# Fitting a helical minibinder to threonine ammonia-lyase

This site on threonine ammonia-lyase posed a problem of mixed chemistry. Leucine, isoleucine and phenylalanine side chains formed a nonpolar surface with charged and polar groups close by. A binder had to cover that surface without leaving the polar groups cut off from both water and hydrogen-bond partners. All structures and binding effects described here were predicted by computation, and none was measured.

Target sequence: MRNNPLGWSEGTSVSVDFDDVRAAAARIEGIVAHTPILTSLALDSLAGRRLFFKCENLQHVGAFKFRGASNALAILGDLAKDGICTHSSGNHAQAVALAAKQRGVPAYIVMPSTAPRVKVDGVRSHGAEITFCEPTLEARETTAAAVMERTGATFVHPFDDERVIAGQGTAALEMINETGPLDAVITPVGGGGLLSGTCITTRKLLPKARLFGAEPKGADDAARSLVAGELIPQTGPNTICDGLLTSLCELTFGILVYHYMCCTVTQTSTMFGKVVTCISANPCSPQSHRKCSHPIPPPSGFCEPIEVPGFLGLKTFLH

Starting binder sequence: FDEFKEELEELKEELRSNPELTEESRAIRIIIFFAEMLDEILADQGFDDPEEFVEEVEELLDGLE

Modelled complex:
């Protein structure tokens, strides 16, 4: 295995790059769906911009996460012969279950006992074995460890995994190859897996494009971390969780900082309901390409919100 | 679909009546709205085939013109 996660654990600032995304695209070709891109003259006219919507809601299991799960299993190869384990009650669980099924290996999913039946049934429909745990992060981790000890299965994290991040980045790769240059790209944040992969791809292919992360105003941990220049934990300190209420981890945060992610968008409380607002608070002028698109990180600085005169967007679905 | 058309008309009026919005904020608001609408359409109607979903959404978008 050429990519070594241990290099990242040694405190290096980046362990996933565009070569990893390109290799992921080759590994998952023919496995993941090549999702369509929607456009609309009416929406373009309303926005004053050309808009492009990458329909990852049409990806297998209904989510981009199948890209990351498929890439991770492809890299593991025979190392996955005893199965794959994860903890998730959402789209990652279904993605792992399906990817394992396609390779004829077992999937072992740890879910909280409070998981909705619909979610449980969705995971079961792909032939996975489910082990329930108490709805705490500690219980999820302890139960997953016990499952792995019993089965020999290999763990695949929902977003804190270089292989998963590289797979997620293939969505932006497909988008940019089809649309050509874009002025801006917007993706949901969550734990940062899709955003990190998108960031890697976009900075390589479209160094001048602006990157936006979408998150709910009431869960703007990523916004606060980027402004502070340090990882701010979610509600429970030292907790890294899956699902919609997740926060960035050290891996995803490091990728975003390294690539000069200048802006996130969070929802304003007054005009647009649940939409996001711009949260980048520090100087990054439109004429300072070196600071916004430079491959070497700037000194501890922040980018401030900048009005973009031309705007074309990539959008993936919030599941 | 009709309820989403009504929501879109409400969005258009919201955007028109607020001159303080930048072009960027306007585009972002539309992107978020439509992305949520696409998810709701898929969840409500369920499609076995990606081409069927695309065709239905394209018909909706044609009706906006």
């Amino acid at each position: 295995m050429r990519n070594n996660p241990l290099g990242w654990s040694e405190g290096t600032s980046v362990s996933v790059d565009f070569d990893d995304v390109r290799a992921a695209a080759a590994r998952i070709e023919g496995i993941v769906a090549h999702t369509p891109i929607l456009t609309s003259l009416a929406l373009d006219s309303l926005a004053g911009r050309r808009l492009f919507f990458k329909c990852e809601n049409l990806q297998h299991v209904g989510a981009f996460k199948f890209r990351g799960a498929s890439n991770a299993l492809a890299i593991l190869g025979d190392l996955a012969k005893d199965g794959i384990c994860t903890h998730s009650s959402g789209n990652h669980a279904q993605a792992v279950a399906l990817a394992a099924k396609q390779r004829g290996v077992p999937a072992y999913i740890v879910m909280p006992s409070t998981a909705p039946r619909v979610k449980v049934d969705g995971v079961r429909s792909h032939g996975a074995e489910i082990t329930f745990c108490e709805p705490t992060l500690e219980a999820r981790e302890t139960t997953a460890a016990a499952v792995m000890e019993r089965t020999g299965a290999t763990f695949v994290h929902p977003f804190d995994d270089e292989r998963v991040i590289a797979g997620q980045g293939t969505a932006a790769l497909e988008m940019i190859n089809e649309t050509g240059p874009l002025d801006a790209v917007i993706t949901p944040v969550g734990g940062g897996g899709l955003l990190s992969g998108t960031c890697i791809t976009t900075r390589k292919l479209l160094p001048k494009a602006r990157l936006f992360g979408a998150e709910p105003k009431g869960a703007d941990d990523a916004a606060r971390s980027l402004v502070a220049g340090e990882l701010i934990p979610q509600t429970g300190p030292n907790t890294i969780c899956d699902g919609l209420l997740t926060s960035l981890c050290e891996l995803t945060f490091g990728i975003l900082v390294y690539h000069y992610m200048c802006c996130t968008v969070t929802q304003t409380s007054t005009m647009f309901g649940k939409v996001v607002t711009c949260i980048s608070a520090n100087p990054c002028s439109p004429q300072s390409h070196r600071k916004c698109s430079h491959p070497i990180p700037p000194p501890s600085g922040f980018c401030e919100p900048i009005e973009v005169p031309g705007f074309l967007g990539l959008k993936t679905f919030l599941h | 679909f009709d309820e989403f058309k009504e929501e879109l008309e409400e969005l258009k009026e919201e955007l028109r009546s607020n001159p303080e919005l930048t072009e960027e904020s306007r585009a972002i608001r539309i992107i978020i709205f439509f992305a949520e609408m696409l998810d709701e359409i898929l969840a409500d109607q369920g499609f076995d085939d990606p081409e069927e979903f695309v065709e239905e959404v394209e018909e909706l978008l044609d009706g906006l013109e």

The 65-residue binder had three helices. On helix 1, K12 and L15 rested against target L46. Helix 2 laid I28, I30, I31 and F34 across the nonpolar surface, while its E23 and E24 formed salt bridges with target R49 and R210. Helix 3 followed the target loop bearing P36, L38 and S40. Each mutant was made from the current lead, initially this design, and compared with it.

## D39V

Making D39V would probably compromise binding to the target. The aspartate on binder helix 2 had grazed target N57 and F317, whereas valine kept only the light touch on N57, and the pose shifted. Binder L15 also came away from target L46. A side chain unable to hydrogen-bond may have been a poor neighbour for the asparagine. The starting design remained the current lead.

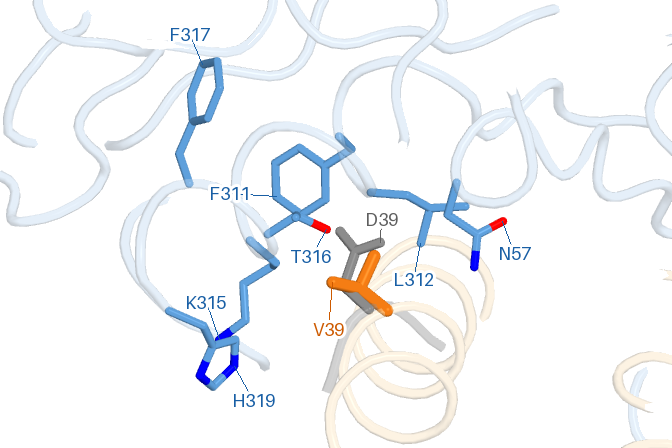
D39V near target N57, F317 and neighbouring residues, with the old side chain in gray, the new one in orange and target residues in blue. In every panel, a dashed line is a polar contact in that particular model; only those that persist from model to model count as bonds in the text.

## F34A

In the model, F34A left binding about as strong as before. The phenylalanine on helix 2 had packed against target L43 and F53, while alanine, in a shifted pose, reached only F53. Losing the ring at so little cost suggested that its bulk was not being used well. The substitution was not kept.

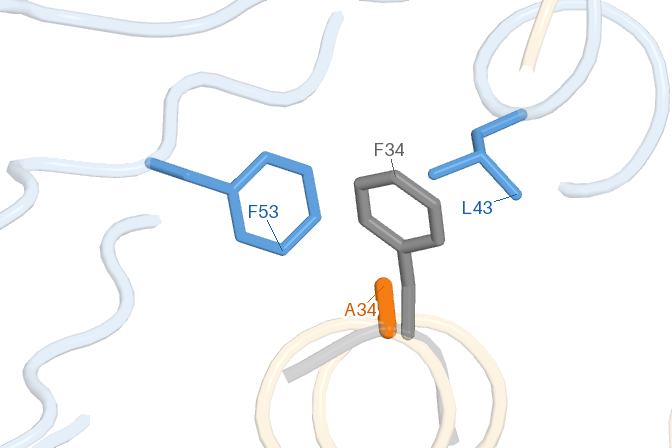
F34A beside target L43 and F53.

## F34I

The F34I mutant was expected to bind more strongly than the current lead. Isoleucine met target L43 and F53, just as phenylalanine had, so the partners alone did not explain the gain. Taken with the alanine result, it suggested a matter of shape: a branched aliphatic side chain may have reached both residues while fitting more easily than a rigid ring. F34I was carried forward.

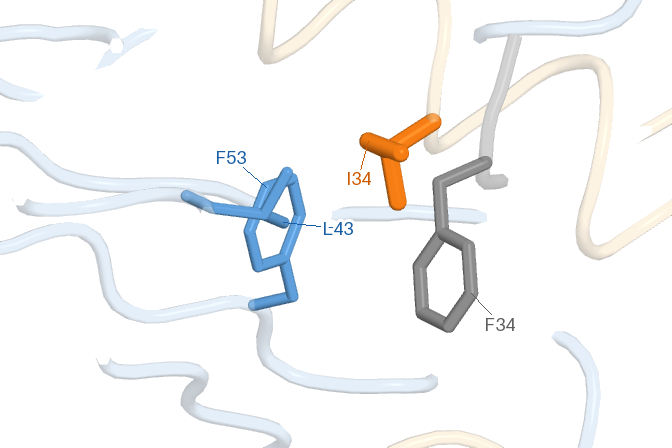
F34I beside target L43 and F53.

## F47I

Next to the current lead, the F47I mutant was predicted to bind worse. Neither side chain at this binder loop position held a lasting contact with the target. The pose moved and binder D39 gained packing against target K274, which did not account for the decline. The phenylalanine, which was retained, may have supported the binder's own fold.

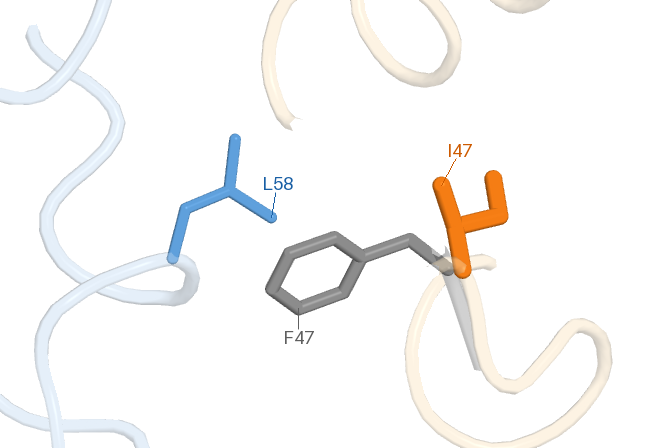
F47I with target L58.

## E23Q

With E23Q, binding would probably be much the same. The glutamate on helix 2 had formed a salt bridge with target R49. Glutamine lost that charge pairing but, in an altered pose, still lay against R49 and hydrogen-bonded to the backbone of target G48. One polar interaction plausibly made up for the other, and the current lead kept E23.

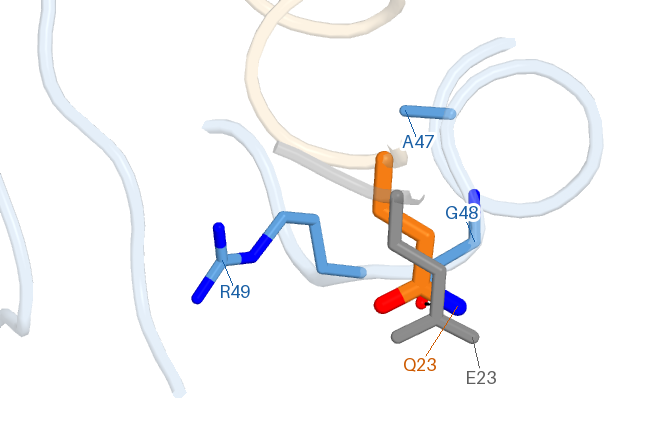
E23Q alongside target A47, G48 and R49.

## E14R

The model indicated that E14R greatly weakened the interface. Although E14 on helix 1 had touched target M271 in the starting design, it had no stable partner in the current lead, and arginine found none either. As the binder repositioned, its K12 and L15 stopped packing against target L46, and its E23 against target R49. New contacts with L46, from binder L8 and I34 and through a hydrogen bond from K12 to the target backbone, apparently did not compensate. The substitution was dropped.

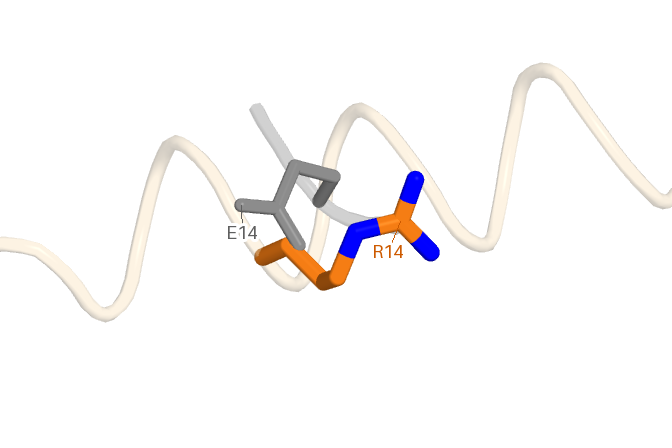
E14R with the old binder laid onto the new pose and no target residue near enough to draw.

## E14K

The E14K mutant would presumably bind far more weakly than the current lead. Lysine likewise found no steady partner, and the pose changed. Binder L8 and K12 made the same new contacts with target L46, but L15 left it, and binder E23 lost both its packing and its salt bridge with target R49. The two similar results suggested that reversing this charge disturbed helix 1 indirectly, perhaps through electrostatics within the binder. E14 stayed.

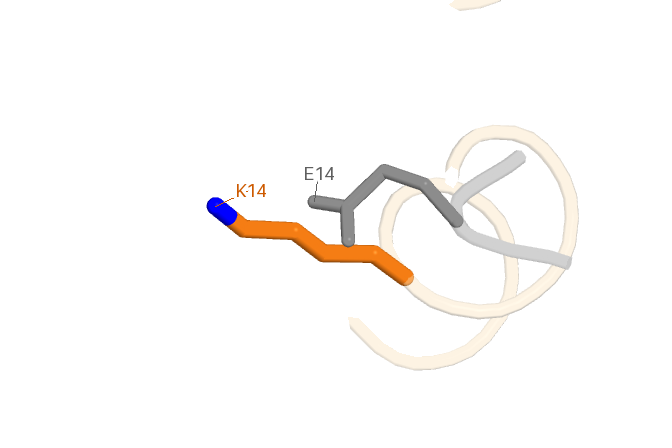
E14K with the old binder overlaid on the new pose and no target residue within drawing range.

## E40Y

Compared with the current lead, the E40Y mutant bound less well in the prediction. The glutamate on helix 2 had no persistent target contact, and tyrosine only brushed target F317. Giving up a well-solvated, helix-friendly residue for a ring with little to pack against may have been a poor exchange, and it was not adopted.

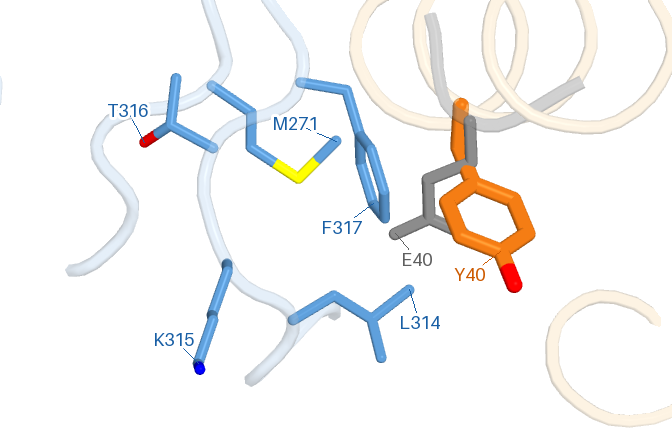
E40Y near target M271, L314, K315, T316 and F317.

## L15E

If L15E were made, binding would probably be severely compromised. The leucine on helix 1 had packed against target L46, whereas glutamate made no steady contact. The binder shifted, bringing its F4 against target M271. Burying a carboxylate against leucine costs hydration and offers no polar partner in return, which likely explained the loss. L15 was retained.

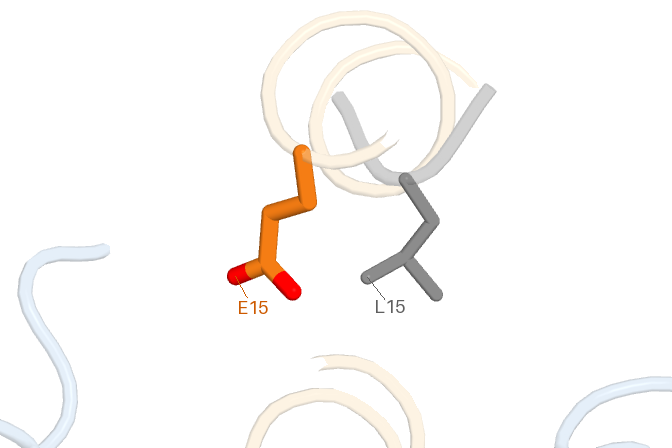
L15E with the old binder superimposed on the new pose and no target residue close enough to show.

## D39A

According to the model, D39A sharply weakened the interface. In the current lead, the aspartate hydrogen-bonded to target N57, while alanine merely skimmed target M271 and V275. In the new pose, binder L8, I32 and I34 gained packing, but K12 and L15 lost theirs against target L46, as did E23 against target R49. Together with D39V, this suggested that the position needed its polar group, so D39 stayed.

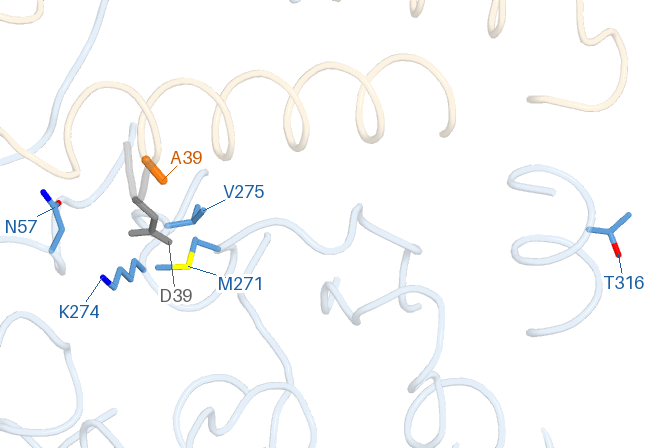
D39A among target N57, M271, K274, V275 and T316.

## E40L

The E40L mutant was expected to show weaker binding than the current lead. The pose shifted, but neither glutamate nor leucine engaged the target consistently, so the contacts offered no explanation. As with tyrosine, added hydrophobic surface may have gone largely unburied. The current lead was unchanged.

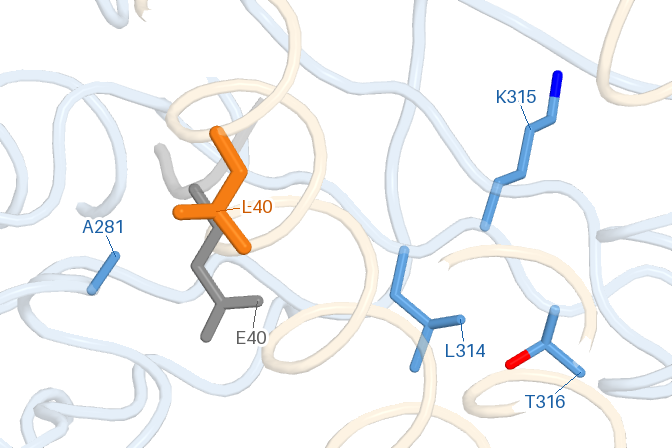
E40L near target A281, L314, K315 and T316.

## L38Y

Beside the current lead, the L38Y mutant was modelled as binding about equally well. The leucine on binder helix 2 had lightly touched target L38, C55 and N57, and tyrosine settled against target L38. As the pose adjusted, binder I32, F33 and F53 gained target I186, F272 and L38, respectively. Meanwhile, binder F53, V54 and V57 lost target L58, P36 and L38. The gains and losses seemed to cancel, and the substitution was set aside.

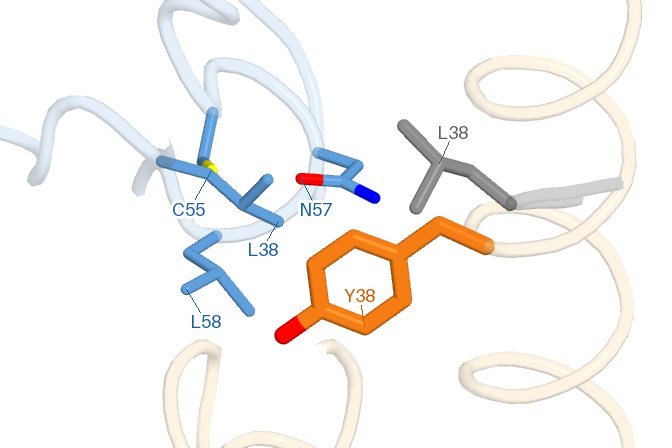
Binder L38Y with target L38, C55, N57 and L58.

## L61M

Introducing L61M would probably impair binding. On helix 3, methionine met target S40 and L43 just as leucine had, although binder E23 no longer packed against target R49. The local contacts left the result unexplained, but holding a more flexible side chain in place may have carried a cost. L61 was kept.

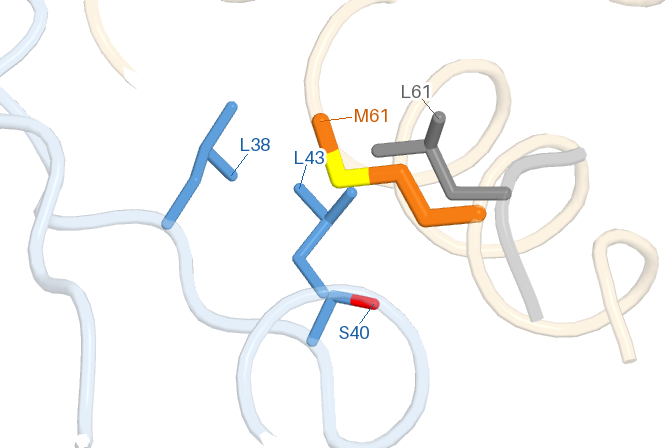
L61M next to target L38, S40 and L43.

## F4Y

The model predicted that F4Y strengthened the interface. The phenylalanine on helix 1 had no regular target contact, and tyrosine only just reached target F317. The pose shifted, however, so that binder R29 packed against target V308 and binder E40 against target L318, while E23 lost its packing on target R49. The added hydroxyl may therefore have acted mainly by changing how the binder sat. F4Y joined F34I in the current lead.

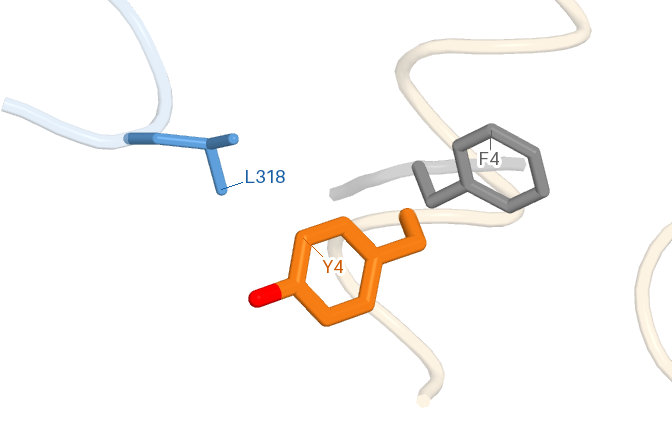
F4Y with target L318.

## S25E

The S25E mutant would presumably bind on par with the current lead. The serine on helix 2 had made glancing contact with target I306, and glutamate had no steady partner. In the shifted pose, binder R29 left target V308 and F311, and binder E40 left target L318. Why these losses cost so little was unclear, which cautioned against treating those contacts as essential. S25 remained.

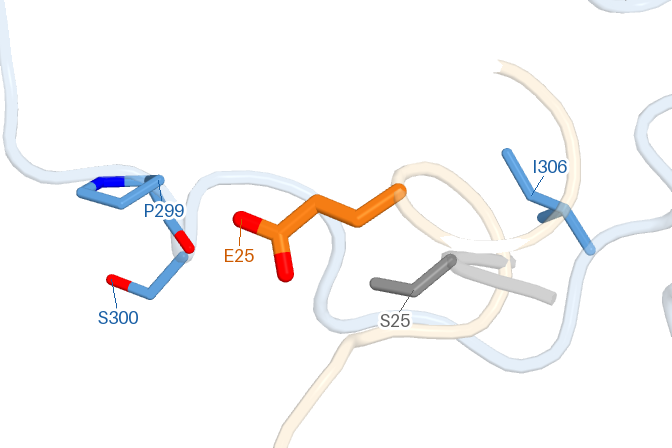
S25E near target P299, S300 and I306.

## L8F

Relative to the current lead, the L8F mutant was computed to bind worse. The leucine on helix 1 had no lasting target contact, whereas phenylalanine packed against target L43 and L46. The binder moved, and its R29, E40 and L64 lost target F311, L318 and A42, respectively. The ring may have won local contact at the expense of the overall fit, and it was not kept.

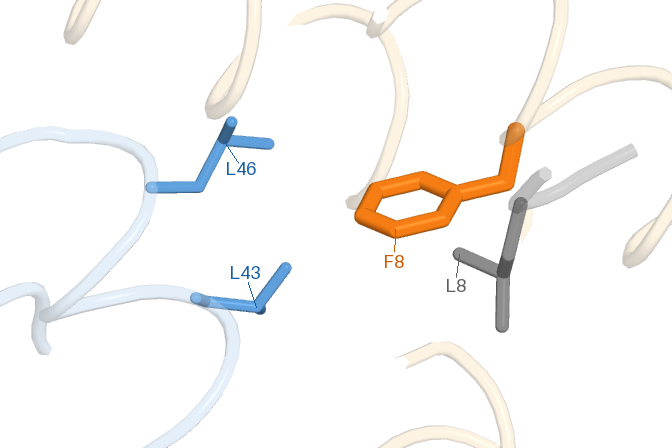
L8F beside target L43 and L46.

## The final design

The best design carried F4Y and F34I. It was predicted to bind far better than the starting design, and its interface was modelled with confidence.

Final binder sequence: FDEYKEELEELKEELRSNPELTEESRAIRIIIFIAEMLDEILADQGFDDPEEFVEEVEELLDGLE

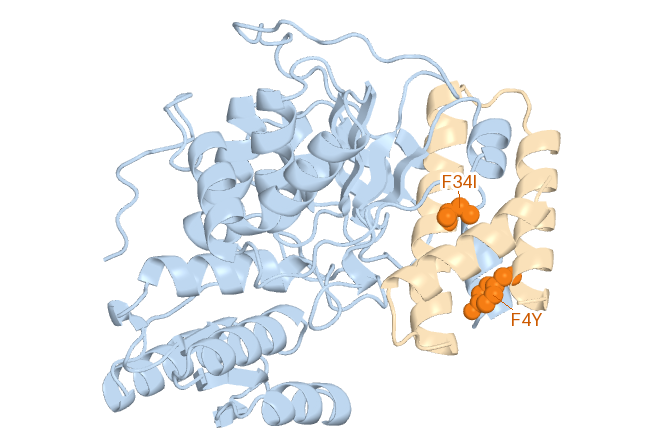
The final complex, with the target in pale blue, the binder in pale orange and the side chains changed by F4Y and F34I as orange spheres.

## What this target wants from a binder

The predictions favored an aliphatic face on helix 2, with I28, I30, I31, I32 and I34 covering target L43, L46, L51, F53, I186 and F212. At position 34, isoleucine was preferred to phenylalanine or alanine. On the flanking helices, they favored leucine at 15 against target L46, leucine at 61 against target S40 and L43, and tyrosine at 4.

Among polar positions, the predictions favored aspartate at 39, which in the final design hydrogen-bonded to target N57 and the backbone of target K274. Binder E23 and E24 paired with target R49 and R210, although glutamine served about as well at 23.

The changes to avoid, on these predictions, were positive charge at binder position 14, a carboxylate at 15, nonpolar replacements at 39, leucine or tyrosine at 40, phenylalanine at 8, isoleucine at 47 and methionine at 61. Several of these positions had little direct contact with the target, so the favored side chains appeared to be those that also kept the whole binder well seated.